Side-Chain Replacements in a Minibinder Against Ribosomal Protein bS6

The starting design is a helical minibinder of 64 residues that lies across the β-strands and an adjoining loop of small ribosomal subunit protein bS6 from Chloroflexota. All structures described here are computed models of the two proteins together, and all outcomes are predicted from them rather than measured.

Target sequence: MRKYELVFIARPDLEENALGEVIQKVSNWITENNGNIEKIDQWGKRKLAYPIRKQTEGHYVLMNLALPPAFVPELERNLRYLEQVMRFLITQQ

Starting binder sequence: MTQEQFNAHLDAQIEYFRKEAGIDFDAVRAEIDSELELEGGEEPTEEQMDKAWKILMKAVLKAR

Predicted structure:
């Protein structure tokens, strides 16, 4: 197990319930694959450094994770295909 | 987007996180400039803009 930080930007047009479902979906991927979520921190809707898909804002979500390193590429793949997520970064602590 | 537009948006975003998370504006800006190596007048590629965002986010995460 190694500790990671995930920050992702979700589409700004998601309502609170829809954003919660995205967070839950990402959380389920992690917990179903021998991961643990140490913290979820919703930074709220914030301006972007540049437009993504013509959006100038997005919902920032931070998650502190403990994951098997072997799962990280799959988590990245899953995030890449999640339509509601515009951008993400996973870094090792 | 033009280089001027990109720089304006980037500077505003770095300043936002300087106020919110206490990151070092000049250090982050210098790291981004060093990594992107944009020539004057060049439009940044999506890859370069993504790299700039990742550098900014790493600094923000470290400061928190």
């Amino acid at each position: 197990m190694r500790k990671y930080e995930l920050v992702f930007i979700a589409r700004p047009d998601l309502e609170e319930n829809a954003l919660g479902e995205v967070i839950q979906k990402v959380s389920n991927w992690i917990t179903e694959n021998n991961g643990n979520i140490e913290k979820i921190d919703q930074w709220g809707k914030r301006k972007l450094a540049y437009p993504i898909r013509k959006q100038t804002e997005g919902h920032y979500v931070l998650m502190n994770l403990a994951l098997p390193p072997a799962f990280v590429p799959e988590l990245e793949r899953n995030l890449r295909y999640l339509e509601q997520v515009m951008r993400f970064l996973i870094t090792q602590q | 987007m033009t280089q001027e537009q990109f720089n304006a948006h980037l500077d505003a975003q770095i300043e936002y996180f300087r106020k919110e998370a206490g990151i070092d504006f000049d250090a982050v800006r210098a790291e981004i400039d060093s990594e992107l190596e944009l020539e004057g007048g060049e439009e940044p590629t999506e890859e370069q803009m993504d790299k700039a965002w990742k550098i900014l986010m790493k600094a923000v995460l470290k400061a928190r």

The binder's third helix covers the strands. Its W53 rests against target I9, R87, F88 and L89 and hydrogen bonds to target Y60, while its M57 meets target V7 and Y60 and its L61 meets target E5 and L62. Salt bridges flank this stretch, joining binder D50 to target R87 and binder R64 to target D41. From the first helix, H9 touches target A49, Q13 hydrogen bonds to the backbone of target K47, Y16 hydrogen bonds to target R46, and F17 leans on target W43. Each round makes its replacements in the binder, beginning from the best design so far.

1. With H9E and Y16F, both in the first helix, the design scores about level with the start. The glutamate keeps the contact with target A49 and adds a salt bridge to target K47, while the phenylalanine stays against target R46 but has no hydroxyl to bond with it. Gain and loss may cancel, or both may be unimportant. Neither replacement is kept.

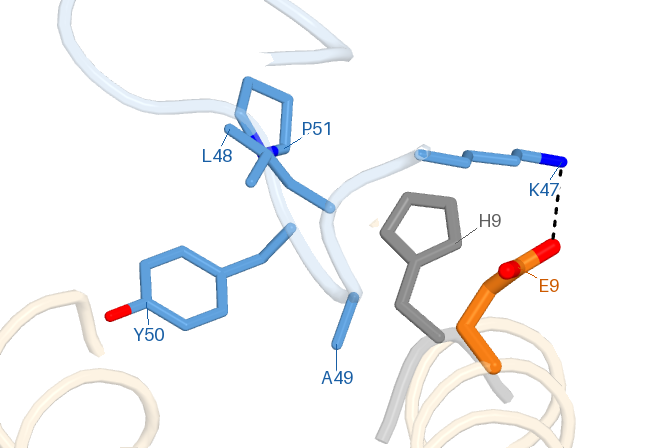
H9E near target K47, A49 and Y50, with the old side chain gray, the new one orange and target residues blue. Throughout, dashed lines are the polar contacts of just the one model drawn; the text follows the consensus of the predictions, so the two can differ.

2. R64I, at the binder's C-terminus, leaves predicted affinity essentially unchanged. Isoleucine still touches target W43, but the salt bridge to target D41 disappears, as does the contact of binder L61 with target L62. Elsewhere, binder E46 pairs with target R87. The terminal salt bridge seems dispensable or readily compensated, and the starting design stays in place.

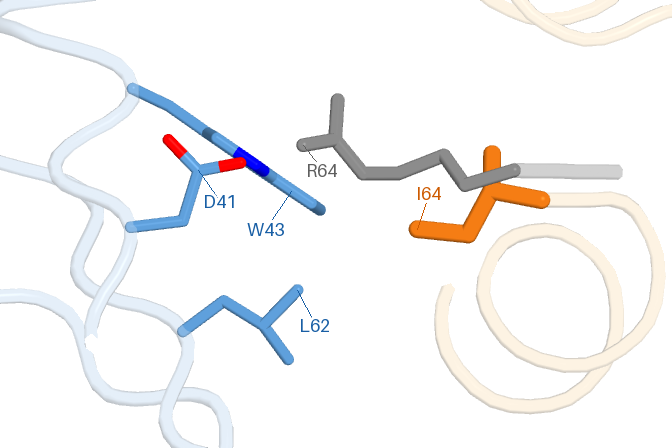
R64I beside target D41, W43 and L62.

3. H9G ranks higher than the start. Glycine only grazes target A49, where histidine rested, and binder K58 loses target T91. However, binder E46 gains a salt bridge to target R87, and binder M49 gains a backbone hydrogen bond with target Y50. Although glycine usually costs a helix some stability, removing the side chain may let the binder settle more favorably by the target loop. This becomes the best design so far.

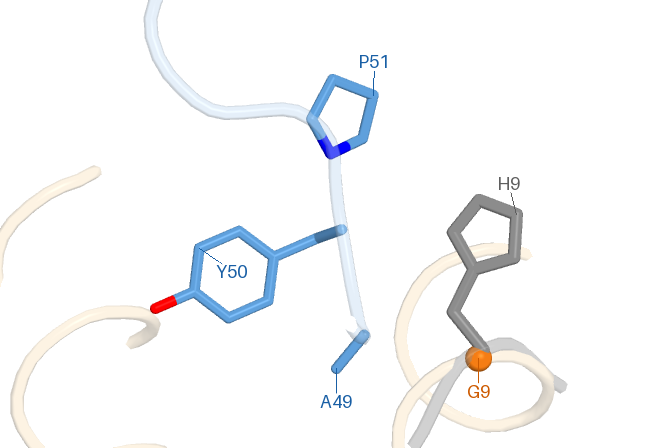
H9G beside target A49, Y50 and P51.

4. When F6Y and L61H are made together, predicted affinity falls steeply. In the best design so far, binder F6 lies against target Y50, and binder L61 against target E5, W43 and L62. Both replacements make a hydrophobic contact more polar, which may be the difficulty, but the variant cannot be placed reliably on the target and neither can be singled out. Both are discarded.

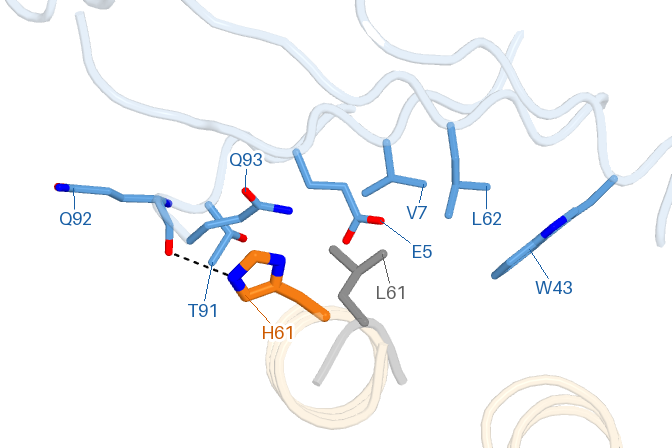
L61H among target E5, V7, W43 and L62.

5. The pair Y16Q and L61Y scores below the best design so far. Glutamine gives up the hydrogen bond and nearly all contact with target R46. The tyrosine at binder position 61 reaches target V7 and bonds to the backbone of target L6, but lacks leucine's contact with target W43. Either loss could outweigh the new interactions, and the pair is dropped.

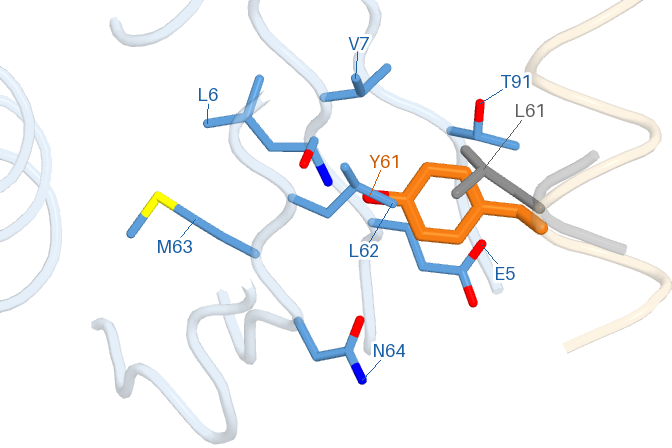
L61Y with target E5, L6, V7 and L62.

6. I55V, in the third helix, is predicted to be harmless but brings no advantage. Neither side chain makes lasting contact with the target, so the loss of one carbon presumably matters little to the interface. Isoleucine is retained.

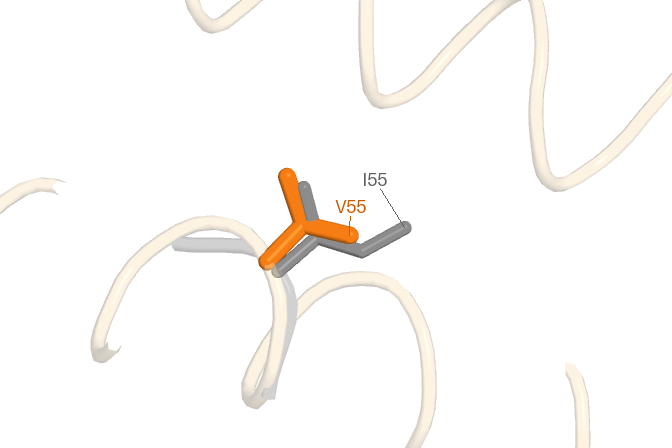
I55V, with no target residue near enough to be shown.

7. A design carrying W53Y and V60L ranks far lower and has no dependable modelled arrangement on the target. Beforehand, binder W53 spans target V7, I9, Y50, R87, F88 and L89 and hydrogen bonds to target Y60, whereas binder V60 merely brushes target W43. Losing the broad indole ring is the likelier cause, although the larger leucine could contribute. Neither is carried forward.

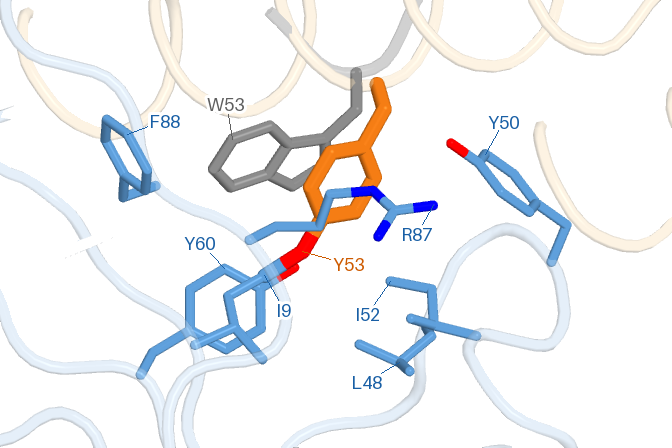
W53Y among target I9, Y50, Y60, R87 and F88.

8. Together, D50T and L61I are predicted to be harmful. Threonine exchanges the salt bridge with target R87 for a hydrogen bond and adds a backbone hydrogen bond with target Y50. Isoleucine keeps target E5 and L62 but touches target V7 in place of W43. The cost may lie in the missing charge or in the altered branching, and both original residues stay.

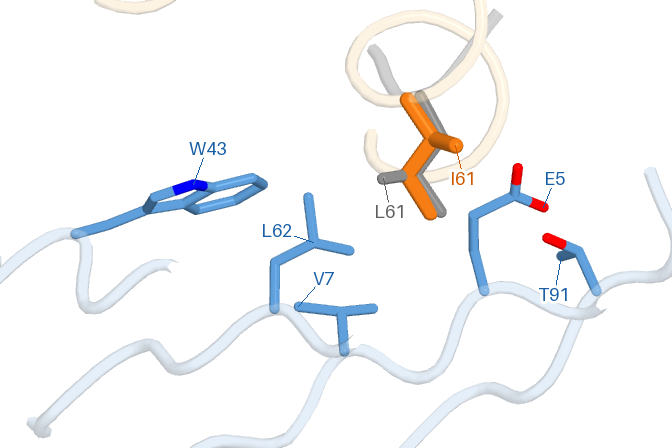
L61I near target E5, V7, W43 and L62.

9. With F17Y alone, predicted affinity rises sharply. The phenylalanine lay against target W43, whereas the tyrosine hydrogen bonds to target R46, which in turn loses its bond to binder Y16. Since the only chemical difference is a hydroxyl, position 17 appears better placed than position 16 to offer this arginine a polar partner. F17Y joins H9G in the best design so far.

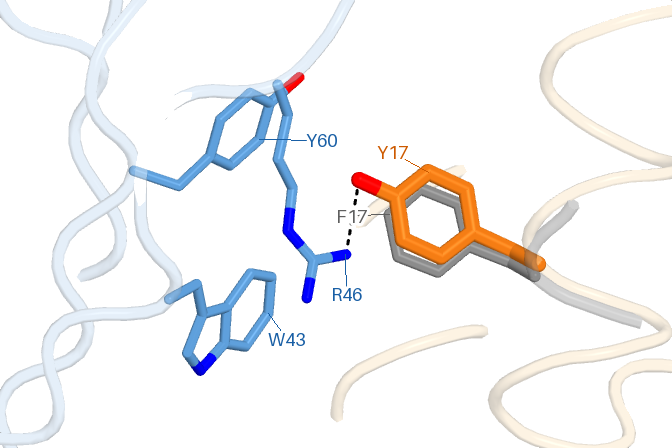
F17Y with target W43, R46 and Y60.

10. The combination of G9F and W53M scores far below the best design so far. No trustworthy bound position emerges, so only the former contacts can guide interpretation. Phenylalanine adds bulk where glycine sat close to target A49, and methionine has neither tryptophan's flat surface nor its ring NH for bonding to target Y60. Either could disrupt the interface, and both are set aside.

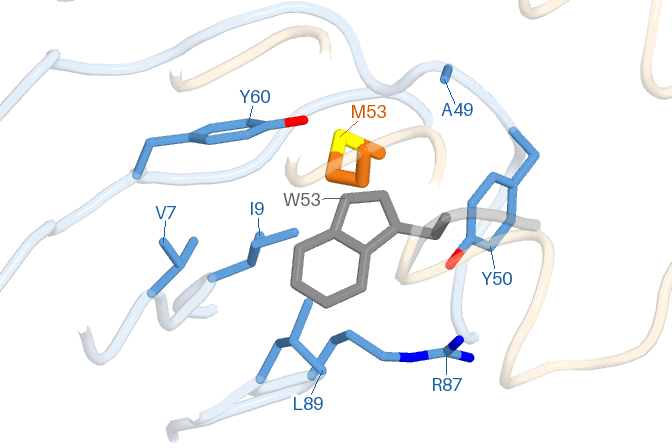
W53M among target I9, Y50, Y60, R87 and L89.

11. G9V with M49Y is predicted to be very harmful. Valine makes fuller contact with target A49, and tyrosine remains against target Y50 but without methionine's backbone hydrogen bond. Binder F6, Q13 and E46 also lose their respective contacts with target Y50, L48 and R87. These scattered losses suggest that extra bulk beside the target loop shifts the binder as a whole. The pair is not adopted.

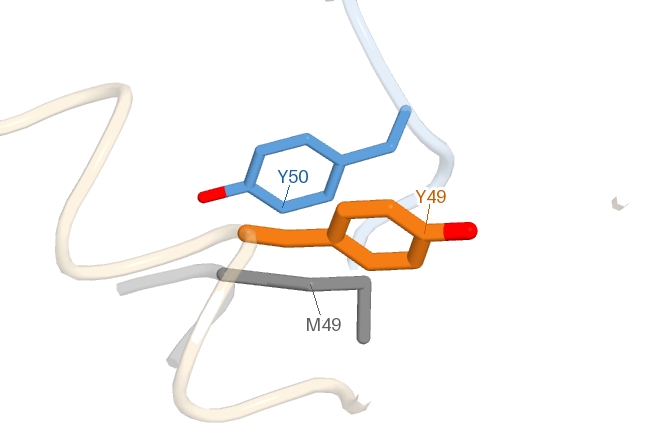
M49Y beside target Y50.

12. After Y16F and E37G, the design ranks higher. With binder Y17 now bonding to target R46, binder Y16 hardly reaches that residue, whereas phenylalanine rests against it. In round 1, Y16F sacrificed a hydrogen bond, but here there is none to lose, which may explain the difference. Binder position 37 has no persistent target contact, yet glycine could help its loop turn, so the credit cannot be divided. Both replacements are carried forward.

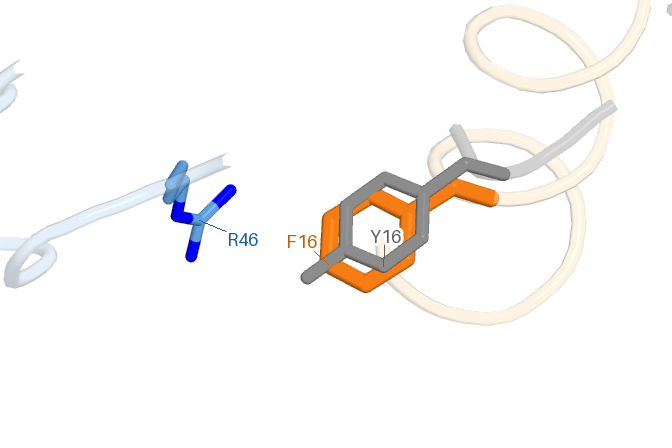
Y16F beside target R46.

13. E39A and I55T make no appreciable difference to predicted affinity. One lies in a binder loop and the other in the third helix, and neither position steadily engages the target before or after. As in round 6, position 55 seems tolerant of a smaller side chain. The best design so far is unchanged.

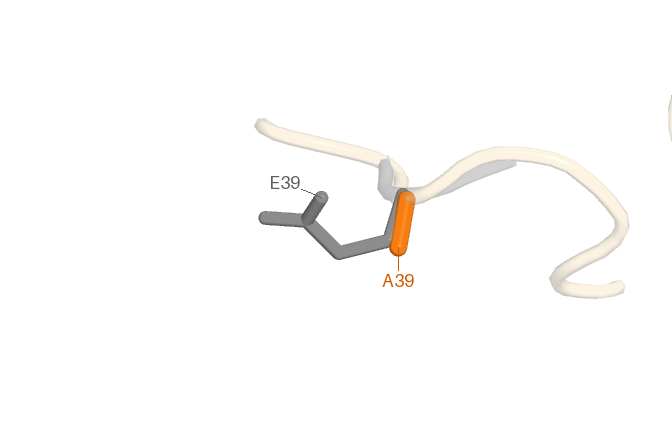
E39A, with no target residue within drawing distance.

14. The replacement T45S scores on a par with the best design so far. This residue sits in the loop just before the third helix and has no stable target contact in either form. Serine preserves the hydroxyl and probably serves equally well, but threonine is kept.

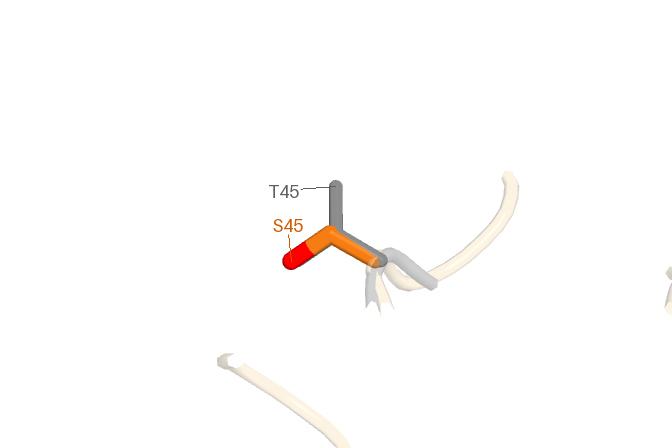
T45S, with no target residue close enough to appear.

15. Combining V28T with K58R leaves the ranking much as it was. Position 28, in the binder's second helix, makes no sustained contact with the target, and arginine lies against target L89 as lysine did. Both long, positively charged side chains can plausibly present their hydrocarbon stems to that leucine. Neither replacement is taken up.

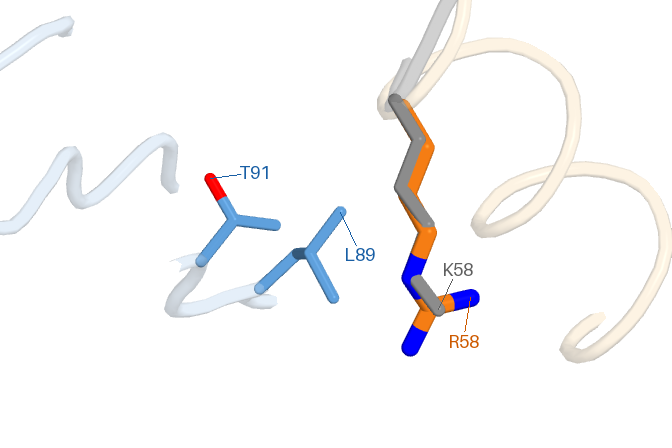
K58R near target L89 and T91.

16. With M49F, predicted affinity falls. Phenylalanine preserves both the packing and the backbone hydrogen bond with target Y50, so the contacts do not account for the result. A preference for a flexible chain over a rigid ring would also fit round 11, although this remains an inference. Methionine stays.

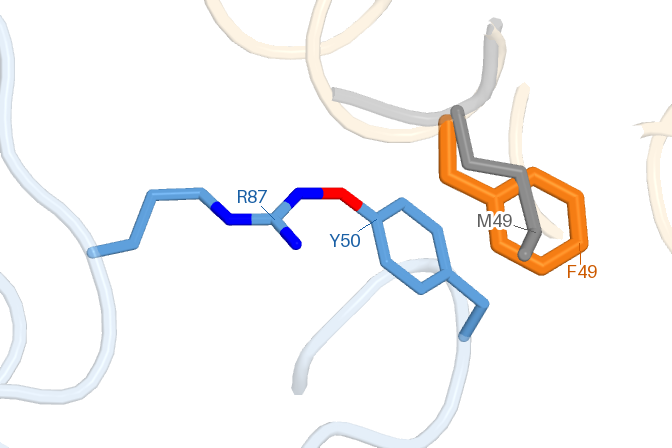
M49F with target Y50 and R87.

17. The design with E46D and L61F ranks far lower. The shorter aspartate loses the salt bridge to target R87, and phenylalanine trades target W43 for V7. Binder Y17 gains contact with target W43, but binder R64 comes near target K39, a like charge. The lost bridge, altered packing and possible repulsion may all contribute, and both replacements are rejected.

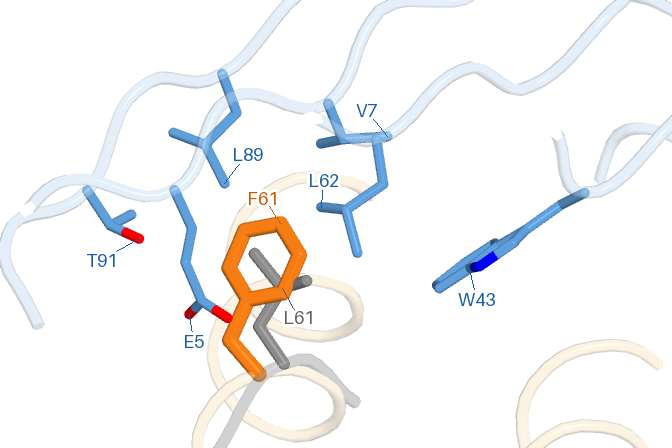
L61F among target E5, V7, W43 and L62.

The best design overall is the one from round 12. It carries H9G, Y16F, F17Y and E37G, scores far above the start, and has a confidently predicted interface.

Final binder sequence: MTQEQFNAGLDAQIEFYRKEAGIDFDAVRAEIDSELGLEGGEEPTEEQMDKAWKILMKAVLKAR

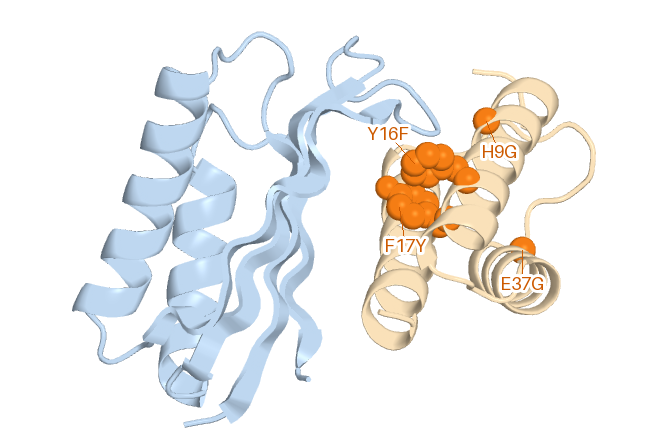
The whole final complex, with the target pale blue, the binder pale orange and side chains that differ from the start as orange spheres.

The predictions favor a binder that lays a largely hydrophobic helix face across the target's strands. Tryptophan at binder position 53 supplies broad packing and a hydrogen bond to target Y60, supported by binder M57 on target V7 and Y60 and by binder K54 and K58 on target L89. Leucine appears to suit position 61, where it reaches target W43 as tyrosine, isoleucine and phenylalanine do not. Every variant at 53 or 61 ranks lower, although each also carries a second replacement. At the start of this helix, the predictions favor methionine at 49 against target Y50, with binder E46 and D50 offering negative charges to target R87.

On the first helix, the clearest predicted preference is for tyrosine at 17 to hydrogen bond with target R46, an arginine that also packs with binder F16 and forms a salt bridge with binder E20. Glycine is favored at 9, while binder M1, F6 and Q13 hold the target's K47 to P51 stretch. The models argue against bulk at binder position 9, aromatic rings at 49, smaller residues at 53, and shortening or neutralizing the acids that face target R87. The replacements tried at binder positions 28, 39, 45, 55, 58 and 64 are tolerated but offer no predicted gain.